The target is a phosphopantetheine-binding protein from an unclassified Thiocapsa.

Target sequence: MFDDIEETLRDIISKSLKVDKDLIQKDSSLEDWGGDSLDFIETLFAIETQFDIGLPDVGGGRDLNFEKLANMVREQVAKRS

Starting nanobody, numbered sequentially along the chain: QVQLQESGGGLVQAGGSLRLSCAASGSGFYAIEWGWYRQAPGKQRELLASISFDGSTNYADSVKDRFTISRDNAKNTVYLQINSLKPEDTAVYYCNSEEVSRGGELYNYWGQGTQVTVSS

Co-folded model of the target and the binder:
């Protein structure tokens, strides 16, 4: 199966936080993307809507980087239905 | 709806330590801030420590060197480590979360509280 999840995630984050997709690197996080916590929470809701999933509670600190977020989305998409 | 449940309180000797836990359950919300409060008989509830969505922490001056707030996102749980306890720390300890709904509304949720009693 071809997996476009990461590109879709970059699009959502870039649009929601007004950050260049080139800055949304594997090990980058909210701190690197420049948004505030409310903006990121709205981004999480947008991700949930896009993929029709529920994400577990997450913090926006350095421990949640793009790779971890993508893995969480992949896991929830796989469980969906 | 978010439900908060505190645990870890009890009776402890002066100089001792406890770790309080606050487990959150519910869906459709993301916590933007968690806080630990306490209330001794006849006193107002006071903020002790908070941790924000981005991981930033804040502490009341009275507990700054003895208490540590932390969280475990995988368990949806926030902790308060309380060290070097004194009799004046005797109180009911409460967990609070400020939650953001899908519509952007903010809600505050409180646990039932857990009693900490420090004997001399």
């Amino acid at each position: 199966m071809f997996d476009d999840i990461e590109e879709t995630l970059r699009d959502i984050i870039s649009k929601s936080l007004k950050v260049d997709k080139d800055l949304i690197q594997k090990d980058s996080s909210l701190e690197d993307w420049g948004g505030d916590s409310l903006d990121f929470i709205e981004t999480l809701f947008a991700i949930e809507t896009q993929f029709d999933i529920g994400l577990p509670d997450v913090g926006g600190g350095r421990d949640l980087n793009f790779e971890k977020l993508a893995n969480m989305v992949r896991e929830q998409v796989a469980k969906r239905s | 709806q978010v439900q908060l449940q505190e645990s870890g309180g009890g009776l402890v000797q002066a100089g001792g330590s406890l770790r309080l836990s606050c487990a959150a359950s519910g869906s459709g919300f993301y916590a933007i801030e968690w806080g630990w409060y306490r209330q001794a008989p006849g006193k107002q509830r006071e903020l002790l420590a908070s941790i924000s969505f981005d991981g930033s922490t804040n502490y009341a001056d009275s507990v700054k060197d003895r208490f540590t707030i932390s969280r475990d996102n995988a368990k949806n749980t926030v902790y308060l480590q309380i060290n070097s306890l004194k009799p004046e720390d005797t109180a009911v300890y409460y967990c609070n979360s400020e939650e953001v709904s899908r519509g952007g509304e903010l809600y505050n949720y409180w646990g039932q509280g857990t009693q900490v009693t420090v004997s001399s």

Every structure here is predicted, and every binding outcome is computed from those models rather than measured.

## Step 1: Y30W, F53L, S101D

Do Y30W in the binder's CDR1, F53L in CDR2 and S101D in CDR3 impair predicted binding?

Result: Yes, severely. Originally, binder Tyr30 and Phe53 both pack around target Ile41, while binder Ser101 grazes target Phe45. The mutant cannot be placed reliably, so its contacts offer no explanation. The starting design remains the baseline.

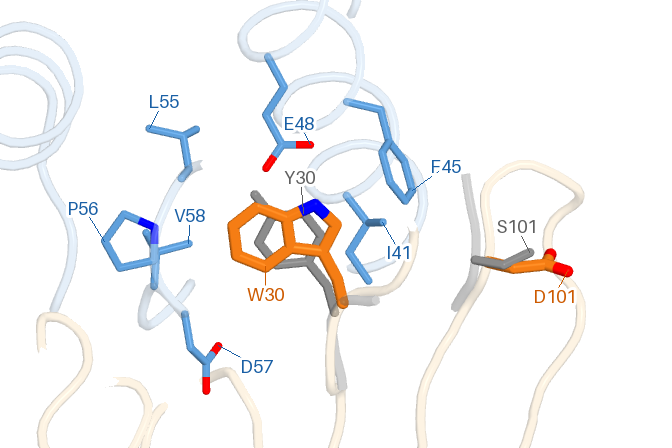
Y30W and S101D near target Ile41, Phe45 and Glu48, with old side chains gray, new ones orange and target residues blue. The close-ups each come from a single predicted structure, whose polar contacts are dashed; only those that persist from model to model count as bonds in the text.

## Step 2: F29T, E99R, L106R

Do F29T in CDR1 and E99R and L106R in CDR3 leave affinity intact?

Result: No, predicted affinity actually increases. Binder Glu99 and Leu106 had no lasting contacts; now Arg99 forms a salt bridge with target Asp57, and Arg106 rests on target Leu38. Binder Tyr30, Ala31 and Asn76 also gain contacts with that aspartate, while position 29 stays peripheral. Reversing the charge near an acid plausibly helps, though no mutation is tested alone. All three enter the baseline.

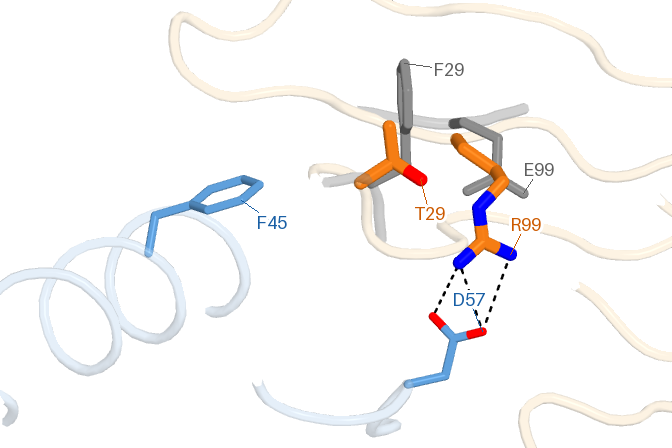
F29T and E99R with target Phe45 and Asp57.

## Step 3: F53Y

How is binding affected by F53Y in CDR2?

Result: Negatively, in the prediction. Tyrosine adds a hydrogen bond to the backbone of target Gly59 but loses phenylalanine's packing against target Phe40 and Val58. The hydroxyl may keep the ring from settling on these nonpolar residues. The baseline stands.

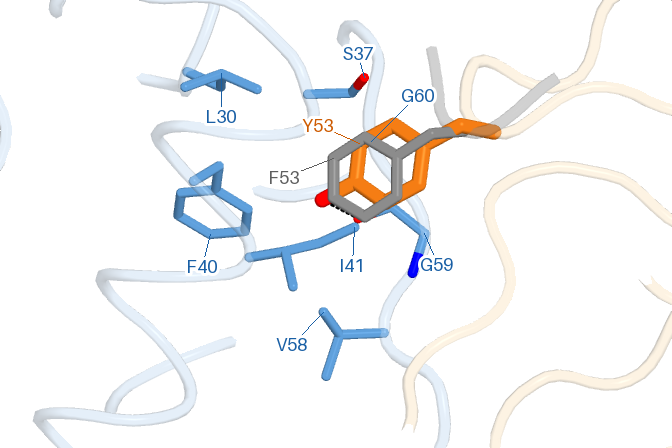
F53Y beside target Phe40, Val58 and Gly59.

## Step 4: G28F

Is G28F in CDR1 likely to make the binder stickier?

Result: No, it is predicted to be less sticky. Like glycine, the new ring only brushes target Phe45, and binder Ile32 loses contact with target Ile41. The loop may prefer glycine's flexibility, though the contacts say little. Binder Gly28 stays.

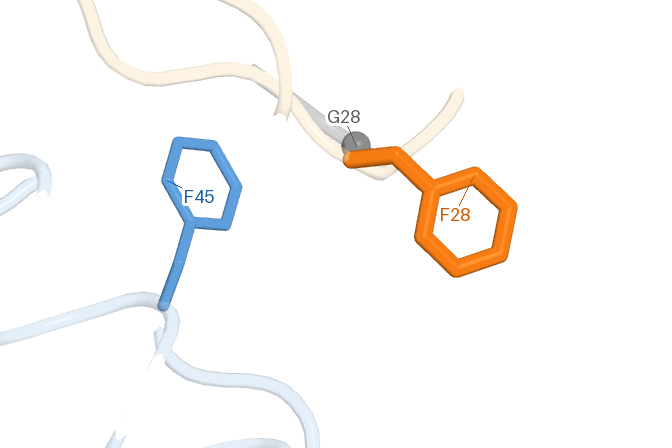
G28F near target Phe45.

## Step 5: Y30R

Does Y30R in CDR1 weaken binding?

Result: Yes, the model says it does. Arginine trades tyrosine's hydrogen bond to target Glu48 for a salt bridge and bonds to the backbone of target Leu55 and Pro56. However, packing against target Leu55 and Asp57 disappears, as does binder Ala31's bond to that aspartate. The polar gains apparently cannot replace the ring, which is kept.

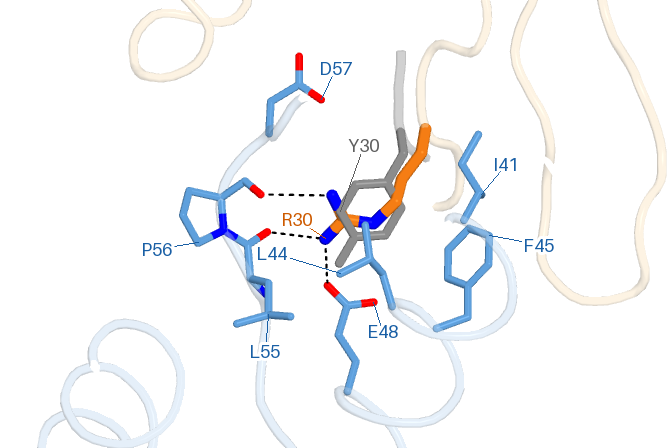
Y30R among target Glu48, Leu55, Pro56 and Asp57.

## Step 6: F53R, D54N, R106S

Do F53R and D54N in CDR2, with R106S in CDR3, impair binding?

Result: Yes, predicted binding is badly impaired. Binder Arg53 pairs with target Asp57 but gives up target Phe40, Val58 and the backbone bond to Gly60. Binder position 54 stays marginal, and Ser106 lets go of target Leu38. Lost aromatic packing is a likely contributor, though the effects cannot be separated. None is kept.

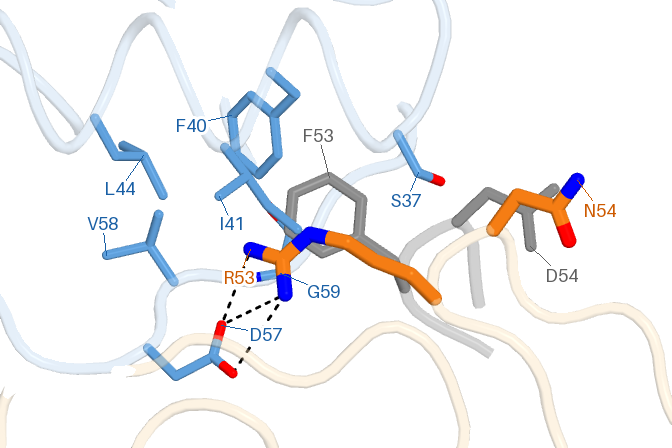
F53R and D54N near target Phe40, Asp57 and Val58.

## Step 7: Y30R, I32M, S101N

Do Y30R and I32M in CDR1, plus S101N in CDR3, leave affinity intact?

Result: No, computed affinity drops. Binder Arg30 repeats its earlier trade, while Met32 and Asn101 touch the same residues as their predecessors. Binder Ala31, Asn76 and Arg99 all lose their bonds to target Asp57, which may explain the decline. The baseline is unchanged.

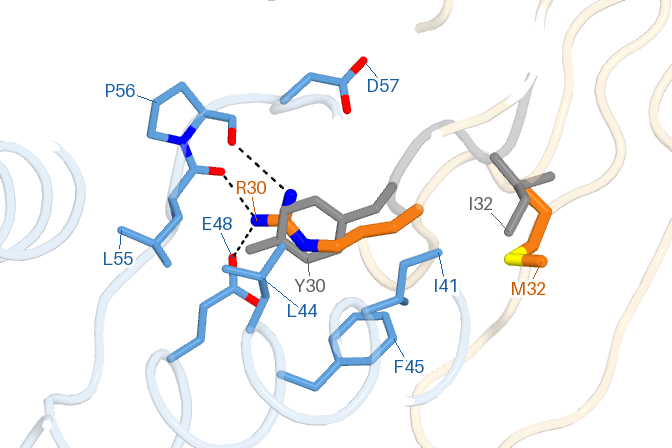
Y30R and I32M with target Ile41, Glu48 and Asp57.

## Step 8: R102D

How is binding affected by R102D in CDR3?

Result: Hardly at all, by prediction. Aspartate still lies against target Phe45 but lacks arginine's salt bridge to target Glu48 and its hydrogen bonds to target Phe45 and Thr49. Those links seem to add little, perhaps because water competes for them. The baseline retains Arg102.

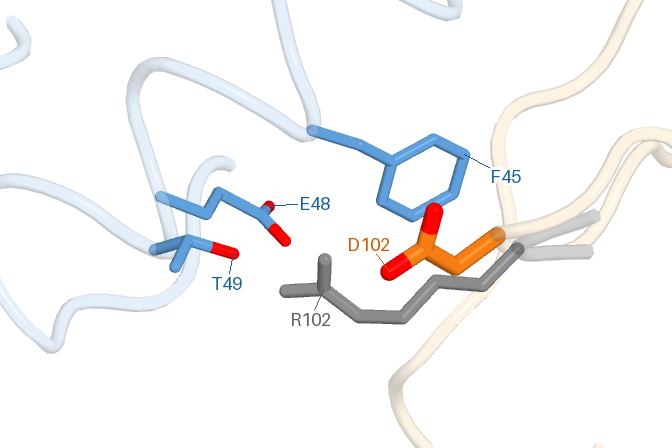
R102D beside target Phe45, Glu48 and Thr49.

## Step 9: G28L, W34L, F53L

Are G28L and W34L in CDR1, with F53L in CDR2, likely to make the binder stickier?

Result: No, it is expected to be far less sticky. Binder Gly28 and Trp34 only skim the target, whereas Phe53 packs extensively. No dependable arrangement emerges for the mutant complex, so the cause is unresolved. All three are discarded.

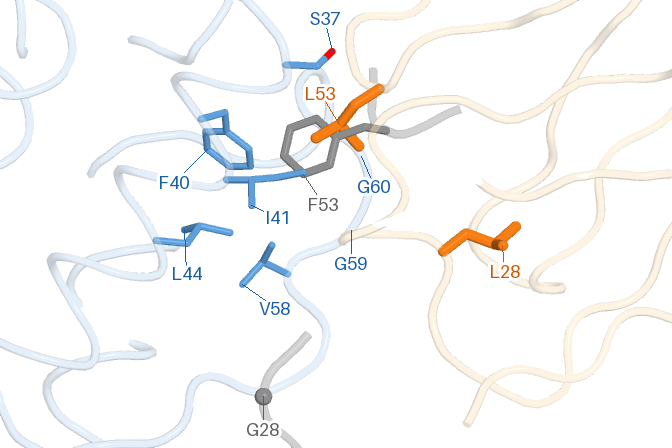
F53L and G28L with target Phe40, Ile41 and Val58.

## Step 10: F53L

Does F53L alone weaken binding?

Result: Yes, predicted binding weakens. Leucine preserves the backbone bond to target Gly60 but no longer packs against target Phe40 or Val58. Being hydrophobic seems insufficient here without phenylalanine's reach and flat shape. Binder Phe53 stays.

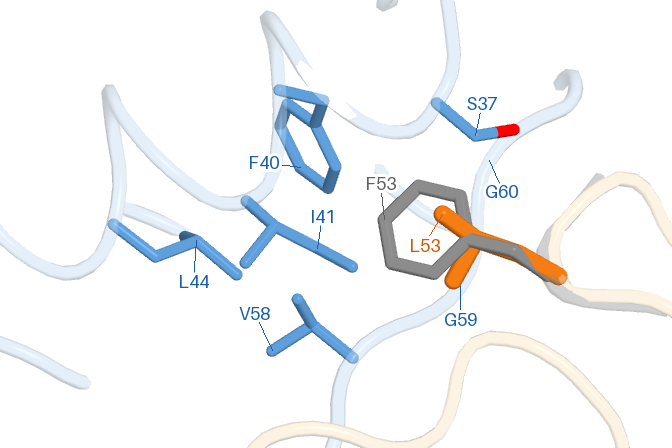
F53L among target Phe40, Val58 and Gly60.

## Step 11: R106I

Does R106I in CDR3 impair binding?

Result: No, modelled binding is essentially intact. Arginine leans on target Leu38 and isoleucine scarcely reaches it, suggesting that neither this contact nor the charge matters much. The baseline keeps Arg106.

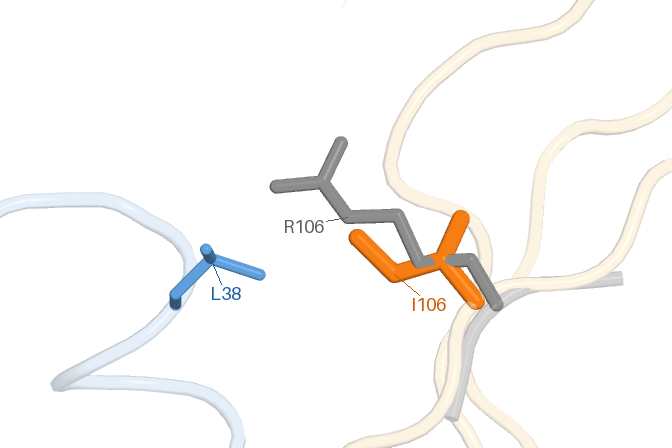
R106I near target Leu38.

## Step 12: Y30G

Does Y30G in CDR1 leave affinity intact?

Result: No, predicted affinity drops sharply. Removing the side chain forfeits the hydrogen bond to target Glu48 and nearly all its packing across target Ile41, Leu44, Phe45 and Leu55. Binder Thr29 and Phe53 pick up some contacts there, apparently without making up for the ring. The mutation is dropped.

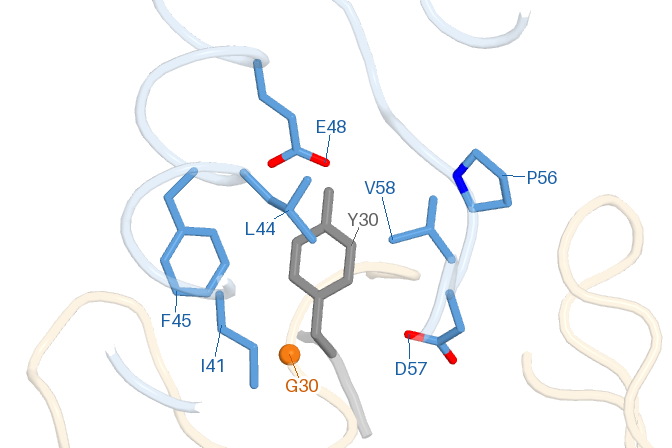
Y30G facing target Ile41, Leu44, Phe45 and Glu48.

## Step 13: G104K

How is binding affected by G104K in CDR3?

Result: Positively, according to the prediction. Glycine had no stable contact. Lysine packs against target Leu38 and Glu42 and forms a salt bridge with target Asp39, while the backbones of binder Gly103 and Lys104 bond to target Glu42. A long carbon chain with a positive tip seems well suited to a leucine flanked by acids. G104K joins the baseline.

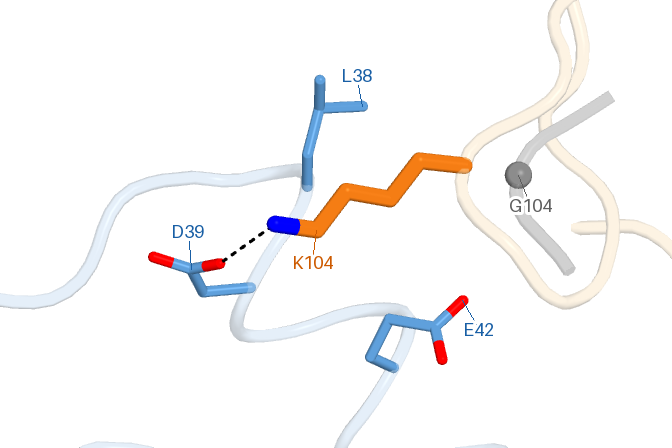
G104K beside target Leu38, Asp39 and Glu42.

## Step 14: Y30S

Is Y30S in CDR1 likely to make the binder stickier?

Result: No, it is predicted to be much less sticky. Of tyrosine's partners, serine retains only target Ile41. It too has a hydroxyl, but is presumably too short to reach target Glu48 or cover the nonpolar surface. Binder Tyr30 remains.

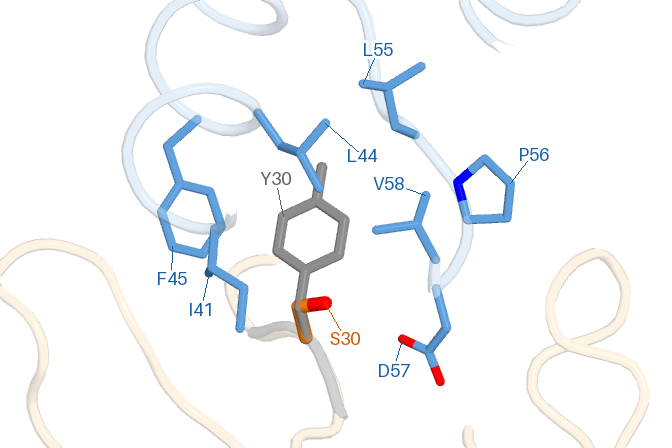
Y30S facing target Ile41, Leu44 and Phe45.

## Step 15: D54N, V100F, K104G

Do D54N in CDR2 and V100F and K104G in CDR3 weaken binding?

Result: Yes, in the model they do. Binder Phe100 keeps valine's contacts and adds target Glu42, while binder Asn54 stays at the fringe. Returning to Gly104 removes the salt bridge to target Asp39 and the backbone bonds to target Glu42. Given step 13, that reversal probably contributes. The baseline holds.

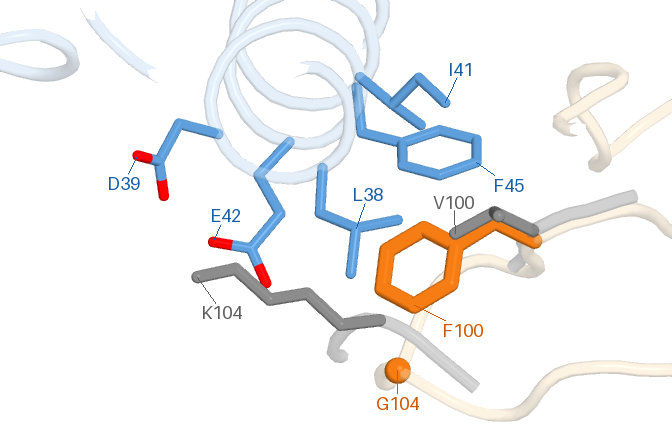
V100F and K104G near target Leu38, Asp39 and Glu42.

## Step 16: D54S

Does D54S in CDR2 impair binding?

Result: No, predicted binding is about the same. Both aspartate and serine only brush target Gly60 and Gly61, so little seems to depend on this side chain. The baseline keeps Asp54.

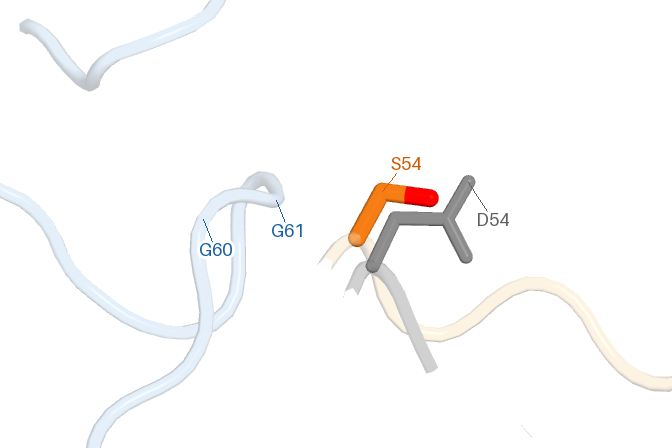
D54S beside target Gly60 and Gly61.

## What this target wants

The best design carries F29T, E99R, G104K and L106R, and is predicted to bind far better than the starting nanobody, with a confidently modelled interface.

Final sequence: QVQLQESGGGLVQAGGSLRLSCAASGSGTYAIEWGWYRQAPGKQRELLASISFDGSTNYADSVKDRFTISRDNAKNTVYLQINSLKPEDTAVYYCNSERVSRGKERYNYWGQGTQVTVSS

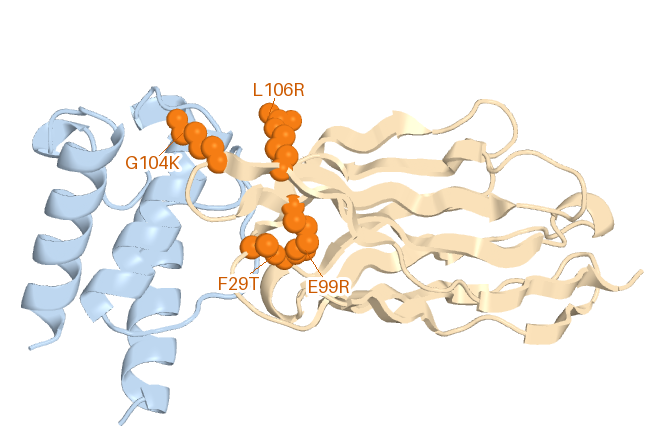
The final complex, with the target pale blue, the binder pale orange and side chains that differ from the start as orange spheres.

The predictions favor two aromatic anchors on the binder. Tyr30 covers target Ile41, Leu44, Phe45 and Leu55 while hydrogen-bonding to target Glu48. Phe53 packs against target Phe40 and Val58, which none of its replacements is seen to do.

Around these anchors, they favor positive side chains that reach particular acids: binder Lys104 at target Asp39 and, less certainly because it arrives with other mutations, binder Arg99 at target Asp57. Binder positions 54, 102 and 106 tolerate the single substitutions tried.

The models argue against shrinking either anchor, adding a hydroxyl to binder Phe53, or putting bulk at binder Gly28. They also disfavor exchanging an anchor for arginine, even when that creates a salt bridge.